A threonine with its backbone open to hydrogen bonding lies in a long loop of the target, the molybdenum ABC transporter ATP-binding protein from Thalassospira. Prolines and leucines give the site a nonpolar surface, with charged residues alongside.

The target sequence is: MLAGIPFLPKDAIDDLLDRLANHVVAKGLRVAGYVQKRRADRDCGTLVYVRNLGTGHEMPITKNRGSLARGCKLDGDALATLSEQLEGDLDHTPDILIIGRFGRSEADGRGLRDVISKAMDLGIPVLVGVRDEYDAAWQDFHGGYAQTLPFDEDSIIIWWQEQVRERATQEA

The starting design is an 80-residue minibinder: IDGLTLEELVERMRRLLRRQQELLRQRRAGGDAAVLKAQAMKTRYEFVMADLAYRRKAAPTPEVIRLVKEDFRAYREVMR

Structure prediction before any mutation:
């Protein structure tokens, strides 16, 4: 019950994942996970936020480097907070976990890998956006267990509906 | 794979689709489901990598769009 969506920098992966989350909620089901949002920042160029798909809460995951420094950088404390939030959200048995990025932190053996692994152990369907440059690390992480989905809304909805059907059969 | 021309990438996608369709025929004929599903997952992965390599270089043509849809449809049927 693990799938990845490989995507290119030009692909609007966060919009796609948002539309799936809205579809799940419209079916009366529960979503855990996050998508990224970007905002222009006069001081560091681009700030990156996450939006928790279950709660709607937004949190920055980049920070300014200080009063004289330029550019934003990844906020390791914010990422740890996100990981803790998502692990706790899994204890409420969501019907899907959506991970907006498998990226550098995950490729380095950190970040949200433990959240993904916990959801798999709980039998929760997991959908992961995979930046194309981290595909090799993604393959190494899942060891052949993940399906590969296209960047296409209808295909992803069909995949999720099949996971719901399979869970109902196994629990019966 | 990034070293292939657009035409070579399309031909690779065509071959991978034919392989996926053959896996589906074998699945419908009563072939070993576990073996065929594993082969379909590998074929699917290779197809998507070719599609990504194409999209790094150019917008998809109508043929590429059709190939993407047909491979995914065949793949899903093998996995049923």
């Amino acid at each position: 019950m693990l799938a990845g969506i490989p995507f290119l920098p030009k692909d609007a992966i966060d919009d796609l994942l948002d539309r799936l989350a809205n579809h799940v909620v419209a079916k009366g089901l529960r979503v855990a996970g996050y998508v990224q949002k970007r905002r222009a920042d006069r001081d560091c160029g681009t700030l990156v936020y996450v939006r928790n798909l279950g709660t709607g809460h937004e949190m920055p995951i980049t920070k300014n480097r200080g009063s004289l420094a330029r550019g934003c950088k990844l906020d390791g404390d914010a990422l740890a907070t996100l990981s803790e939030q998502l692990e706790g959200d899994l204890d409420h048995t969501p019907d899907i976990l959506i991970i907006g990025r498998f990226g550098r932190s995950e490729a380095d053996g950190r970040g949200l890998r433990d959240v993904i692994s916990k959801a798999m152990d709980l039998g929760i369907p997991v959908l992961v956006g995979v930046r194309d440059e981290y595909d090799a690390a993604w393959q190494d992480f899942h060891g052949g267990y993940a399906q590969t989905l296209p960047f296409d809304e209808d295909s992803i909805i069909i995949w999720w509906q099949e996971q719901v059907r399979e869970r109902a059969t196994q629990e019966a | 794979i990034d070293g292939l021309t657009l035409e070579e990438l399309v031909e690779r996608m065509r071959r991978l689709l034919r392989r996926q369709q053959e896996l589906l025929r074998q699945r419908r004929a009563g072939g070993d489901a576990a073996v065929l599903k594993a082969q379909a997952m590998k074929t699917r992965y290779e197809f998507v990598m070719a599609d990504l390599a194409y999209r790094r270089k150019a917008a998809p043509t109508p043929e590429v769009i059709r190939l993407v849809k047909e491979d995914f449809r065949a793949y899903r049927e093998v996995m049923r």

Every structure and binding outcome described here is computed rather than measured. The binder meets the target through its second and third helices, and each step makes one substitution in the working design, the best variant so far.

What does R56M do in the second helix? The binder's Arg56 rests against the target's Leu8 and forms a salt bridge with Asp132. With methionine there, predicted affinity decreases sharply, and Arg56 stays. The variant cannot be placed on the target with confidence, so its contacts are unknown. Methionine offers a long nonpolar chain but no charge, which suggests that the pairing with Asp132 matters.

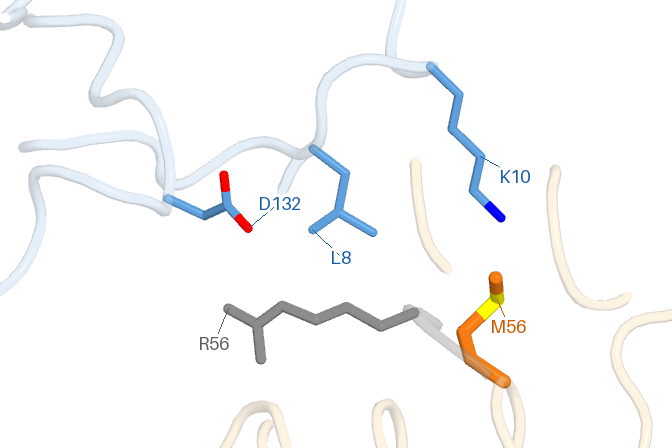
R56M is overlaid on the earlier pose, with the old side chain in gray, the new one in orange and target residues Leu8, Lys10 and Asp132 in blue. Throughout, dashed lines are the polar contacts of just the one model drawn; the text goes by what most predictions agree on, which may be fewer bonds.

How does A59E fare in the loop after that helix? The binder's Ala59 has no lasting contact with the target. The substitution is predicted to be beneficial and enters the working design. Glu59 forms a salt bridge with the target's Lys10, and the gain probably comes from reaching a charge that the short, neutral alanine cannot use.

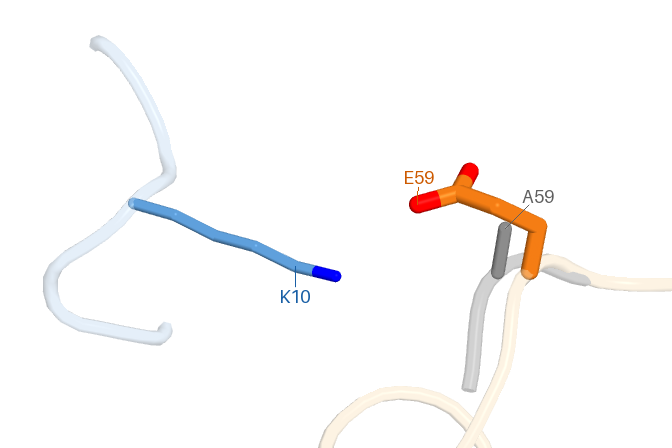
A59E is shown beside the target's Lys10.

What happens with R44P? Arg44, in the binder's second helix, lies against the target's loop threonine, Thr148, and hydrogen bonds to its backbone. Predicted binding is much weaker, so the substitution is dropped. Pro44 makes no steady contact and the binder shifts: its Gln21 now reaches the target's Asp152, Asp154 and Ser155, while its Met41 leaves Ala146 and Gln147 and its Met49 leaves Pro6. Proline lacks the backbone NH that a helix relies on, so it likely distorts the helix as well as removing a contact.

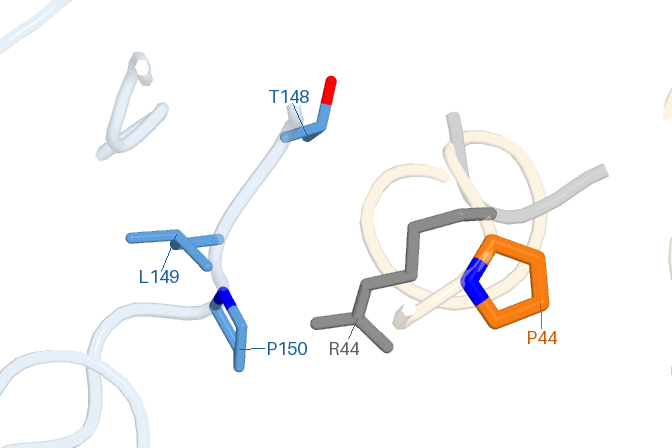
R44P appears with target residues Thr148, Leu149 and Pro150.

What about F72L, in the third helix? The binder's Phe72 sits against the target's Leu149, Pro150 and Ser155. Predicted binding is essentially unchanged, and the working design keeps phenylalanine. Leu72 only grazes Ser155, and the binder's Arg44 loses its packing against Thr148. The contacts do not explain why these losses cost so little.

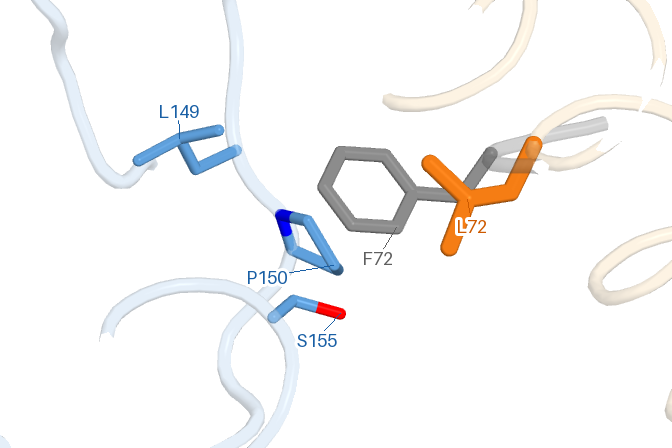
F72L is drawn with the target's Leu149, Pro150 and Ser155.

How does I1L affect the design? Ile1, at the binder's amino terminus, has no regular partner on the target. This step is predicted to be neutral and is not carried forward. Leu1 finds no partner either, as might be expected for an exchange of similar side chains outside the interface.

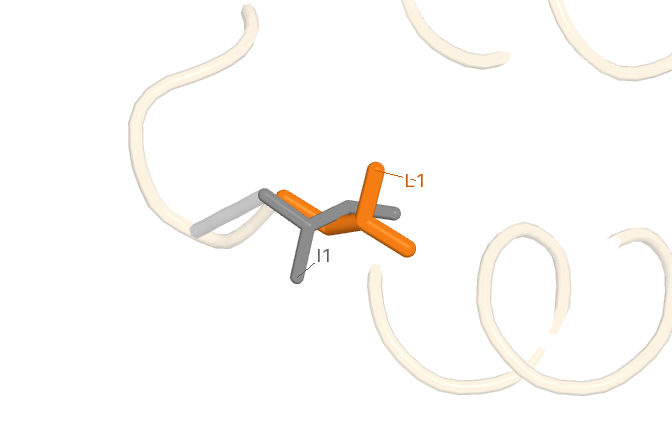
I1L is shown with no target residue near enough to draw.

What follows from M41R? Met41, in the binder's second helix, touches Ala146 and Gln147 of the target loop. The substitution is expected to hurt, and methionine remains. Arg41 leans on the target's Tyr145 instead, and the binder's Tyr75 loses its hydrogen bond to Gln147. A longer, charged side chain seems to fit poorly here and to unsettle the contacts around Gln147.

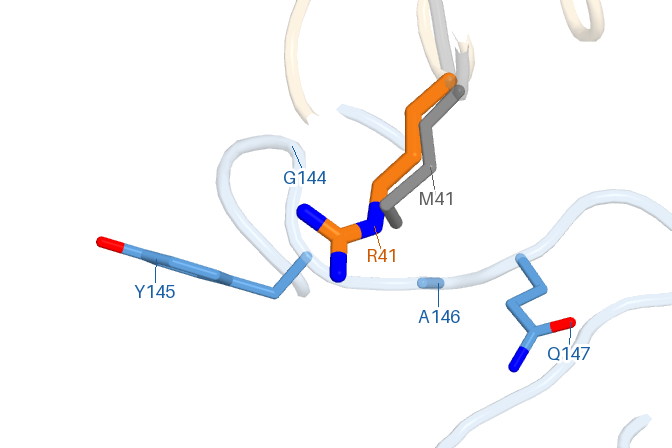
M41R is shown along target residues Gly144, Tyr145, Ala146 and Gln147.

What is the effect of R76V? Arg76, in the binder's third helix, contacts Ile158 and pairs with Glu162, both in a target helix. Predicted affinity increases, and Val76 joins the working design. Valine nestles against both residues, while the binder's Arg80 takes over the salt bridge to Glu162. The binder's Phe72 also reaches Ile158, though its Met41 loses touch with Ala146. A compact nonpolar side chain probably suits Ile158, at little cost when a neighbor can supply the charge.

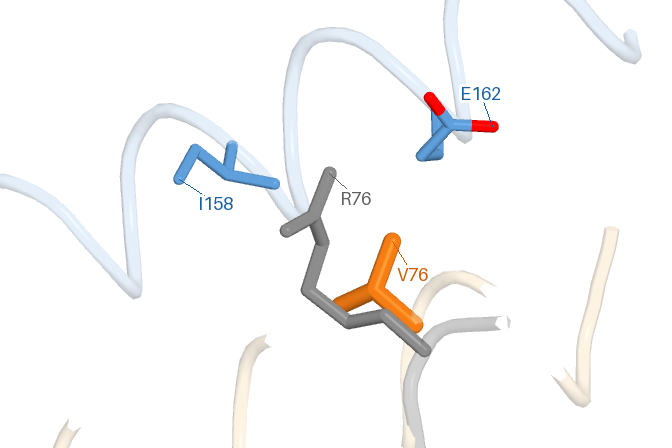
R76V appears beside the target's Ile158 and Glu162.

How does R44Q compare with the working design? The binder's Arg44 still touches the target's Thr148 and bonds to its backbone. Predicted binding is greatly improved, and the substitution is kept. Gln44 makes the same contacts, but nearby the binder's Tyr45 now meets Thr148 and its Val48 meets Leu149 and Pro150, while its Met49 parts from Asp135. The shorter, uncharged side chain may let the helix settle more snugly against the target loop.

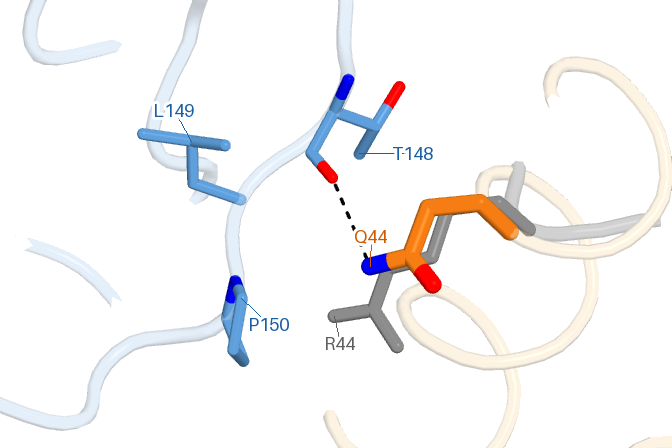
R44Q is drawn with target residues Thr148, Leu149 and Pro150.

And Q44W at the same position? This step replaces the glutamine that lies against the target's Thr148 and bonds to its backbone. It is predicted to be strongly deleterious, so Gln44 stays. Trp44 preserves both contacts and adds one with Pro150, but the binder's Val48 comes away from Pro6, Leu149 and Pro150. The bulky ring likely props the helix off the surface, sacrificing its neighbor's packing for its own.

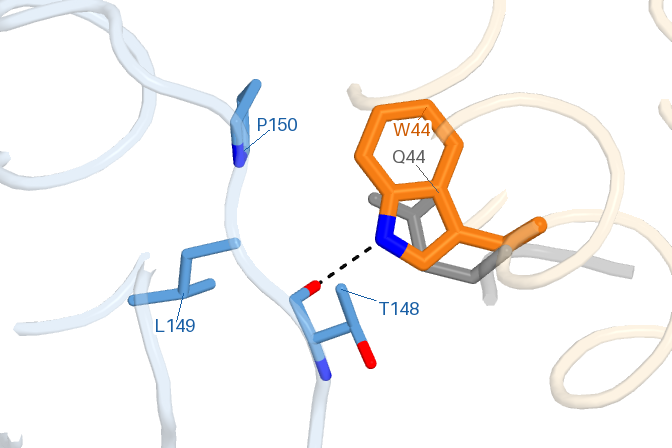
Q44W is shown against the target's Thr148, Leu149 and Pro150.

What does Q44M bring? The comparison is again with Gln44 and its packing and hydrogen bond at the target's Thr148. Predicted affinity stays about level, and glutamine is retained. Met44 gives up Thr148 for Pro150, and the binder's Val48 loses only Leu149. The hydrogen bond therefore looks replaceable: across the residues tried here, a flexible, uncharged side chain of moderate size seems to count for more.

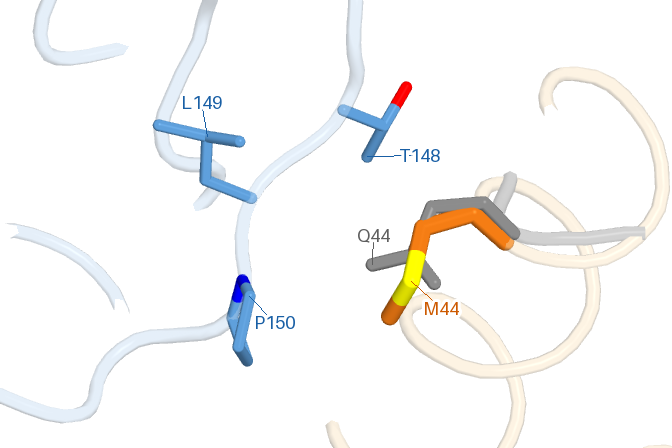
Q44M appears with Thr148, Leu149 and Pro150 of the target.

How does the design respond to R55I? Arg55, in the binder's second helix, lies along the target's Leu8, makes a backbone hydrogen bond with Lys10 and forms a salt bridge with Asp11. Predicted binding is severely reduced, and the arginine is kept. No reliable pose emerges from which to read new contacts. Short, branched isoleucine has no charge to offer Asp11, a plausible reason for the loss.

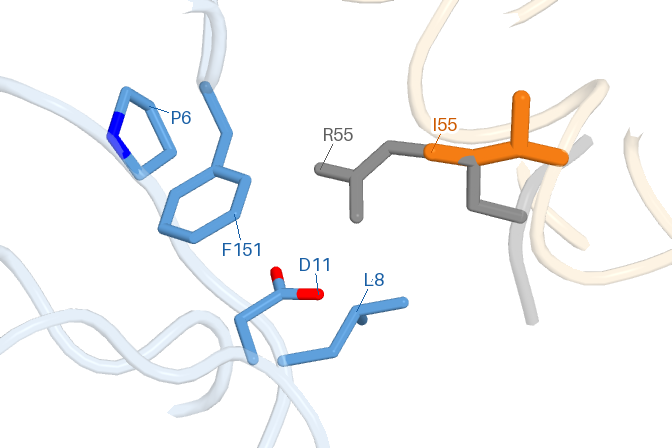
R55I is overlaid on the earlier pose, with target residues Pro6, Leu8, Asp11 and Phe151.

What comes of F72H? In the working design, Phe72 now touches the target's Leu149, Pro150, Ser155, Ile158 and Trp159. The substitution is predicted to be neutral and is set aside. His72 contacts Ser155 and Ile158 and hydrogen bonds to the backbone of Ser155. That bond may offset lost packing, but since leucine is also tolerated, the position may simply be permissive.

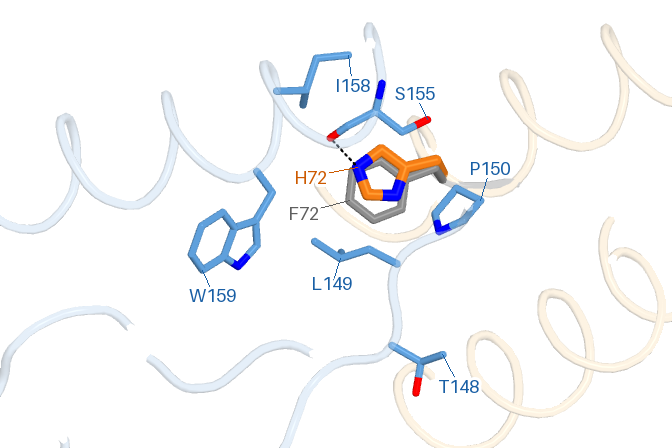
F72H is drawn among target residues including Leu149, Pro150, Ser155, Ile158 and Trp159.

What does K69R do in the third helix? The binder's Lys69 rests on the target's Asp152 and forms salt bridges with it and Asp154. Predicted binding is about the same, so lysine stays. Arg69 touches both aspartates but pairs only with Asp152, while the binder's Arg73 picks up Asp154 and its Met41 loses Gln147. Both acidic residues still have a positive partner, which probably accounts for the even result.

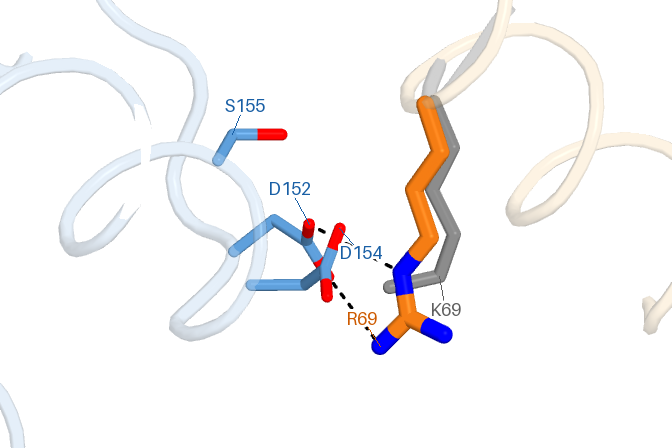
K69R is shown with the target's Asp152, Asp154 and Ser155.

How does R80K fare at the binder's carboxyl terminus? Arg80 touches the target's Glu162 and Arg165, forming a salt bridge with the first and facing a like charge in the second. Predicted affinity is little changed, and the substitution is not adopted. Lys80 no longer rests against Arg165 but stays near its charge and keeps the bridge to Glu162, so attraction and repulsion likely balance much as before.

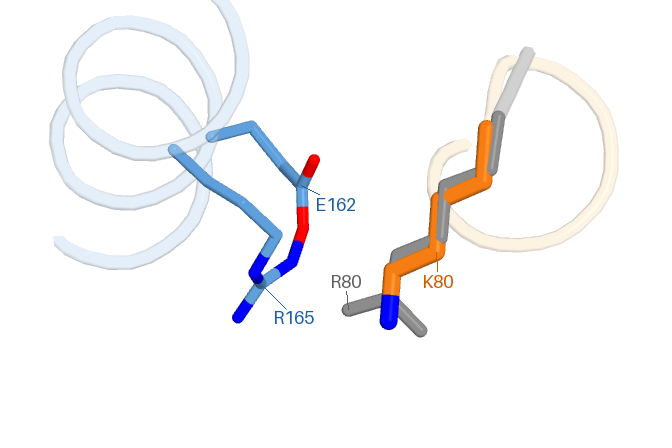
R80K appears beside target residues Glu162 and Arg165.

And what of R80Q? This step removes the charge of Arg80, which pairs with the target's Glu162 and lies close to Arg165. It is predicted to be neutral, and Arg80 remains. Gln80 touches Glu162 and hydrogen bonds to it. Losing the salt bridge may be offset by this bond and by relief from the repulsion with Arg165.

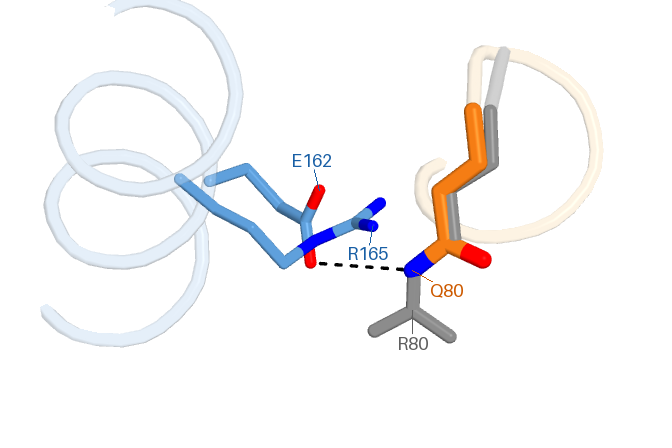
R80Q is drawn with the target's Glu162 and Arg165.

Which design is best overall? It carries R44Q, A59E and R76V, its interface is modelled with confidence, and its predicted binding is far stronger than that of the start.

Its sequence is: IDGLTLEELVERMRRLLRRQQELLRQRRAGGDAAVLKAQAMKTQYEFVMADLAYRRKAEPTPEVIRLVKEDFRAYVEVMR

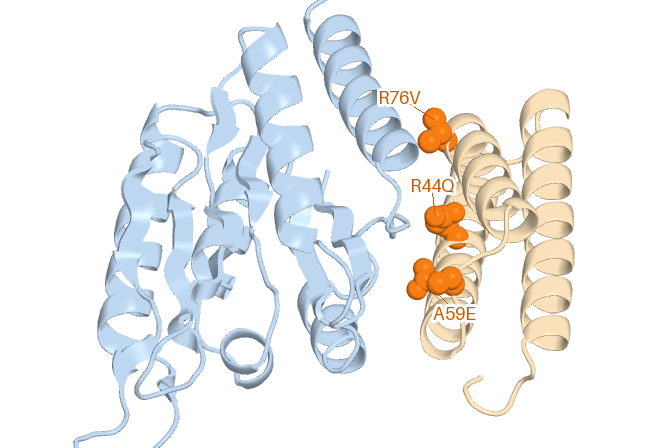
The whole final complex shows the target in pale blue and the binder in pale orange, with side chains that differ from the start as orange spheres.

What does this target want from a binder? The predictions favor matched charges around the end of the second helix: Arg55 for the target's Asp11, Arg56 for Asp132 and Glu59 for Lys10. They also favor a close fit along the Thr148 loop, with glutamine or methionine at binder position 44, methionine over arginine at 41, and Val48 seated against the target's Pro6 and Pro150. The binder's Tyr45, Met49, Leu52 and Tyr75 add to the modelled interface, though like Val48 they are not varied here.

On the third helix, the predictions favor valine over arginine at 76, facing the target's Ile158. They accept lysine or arginine at 69, phenylalanine, leucine or histidine at 72, and arginine, lysine or glutamine at terminal position 80. They weigh most heavily against the nonpolar replacements tried for Arg55 and Arg56, and against helix-breaking proline or bulky tryptophan at 44.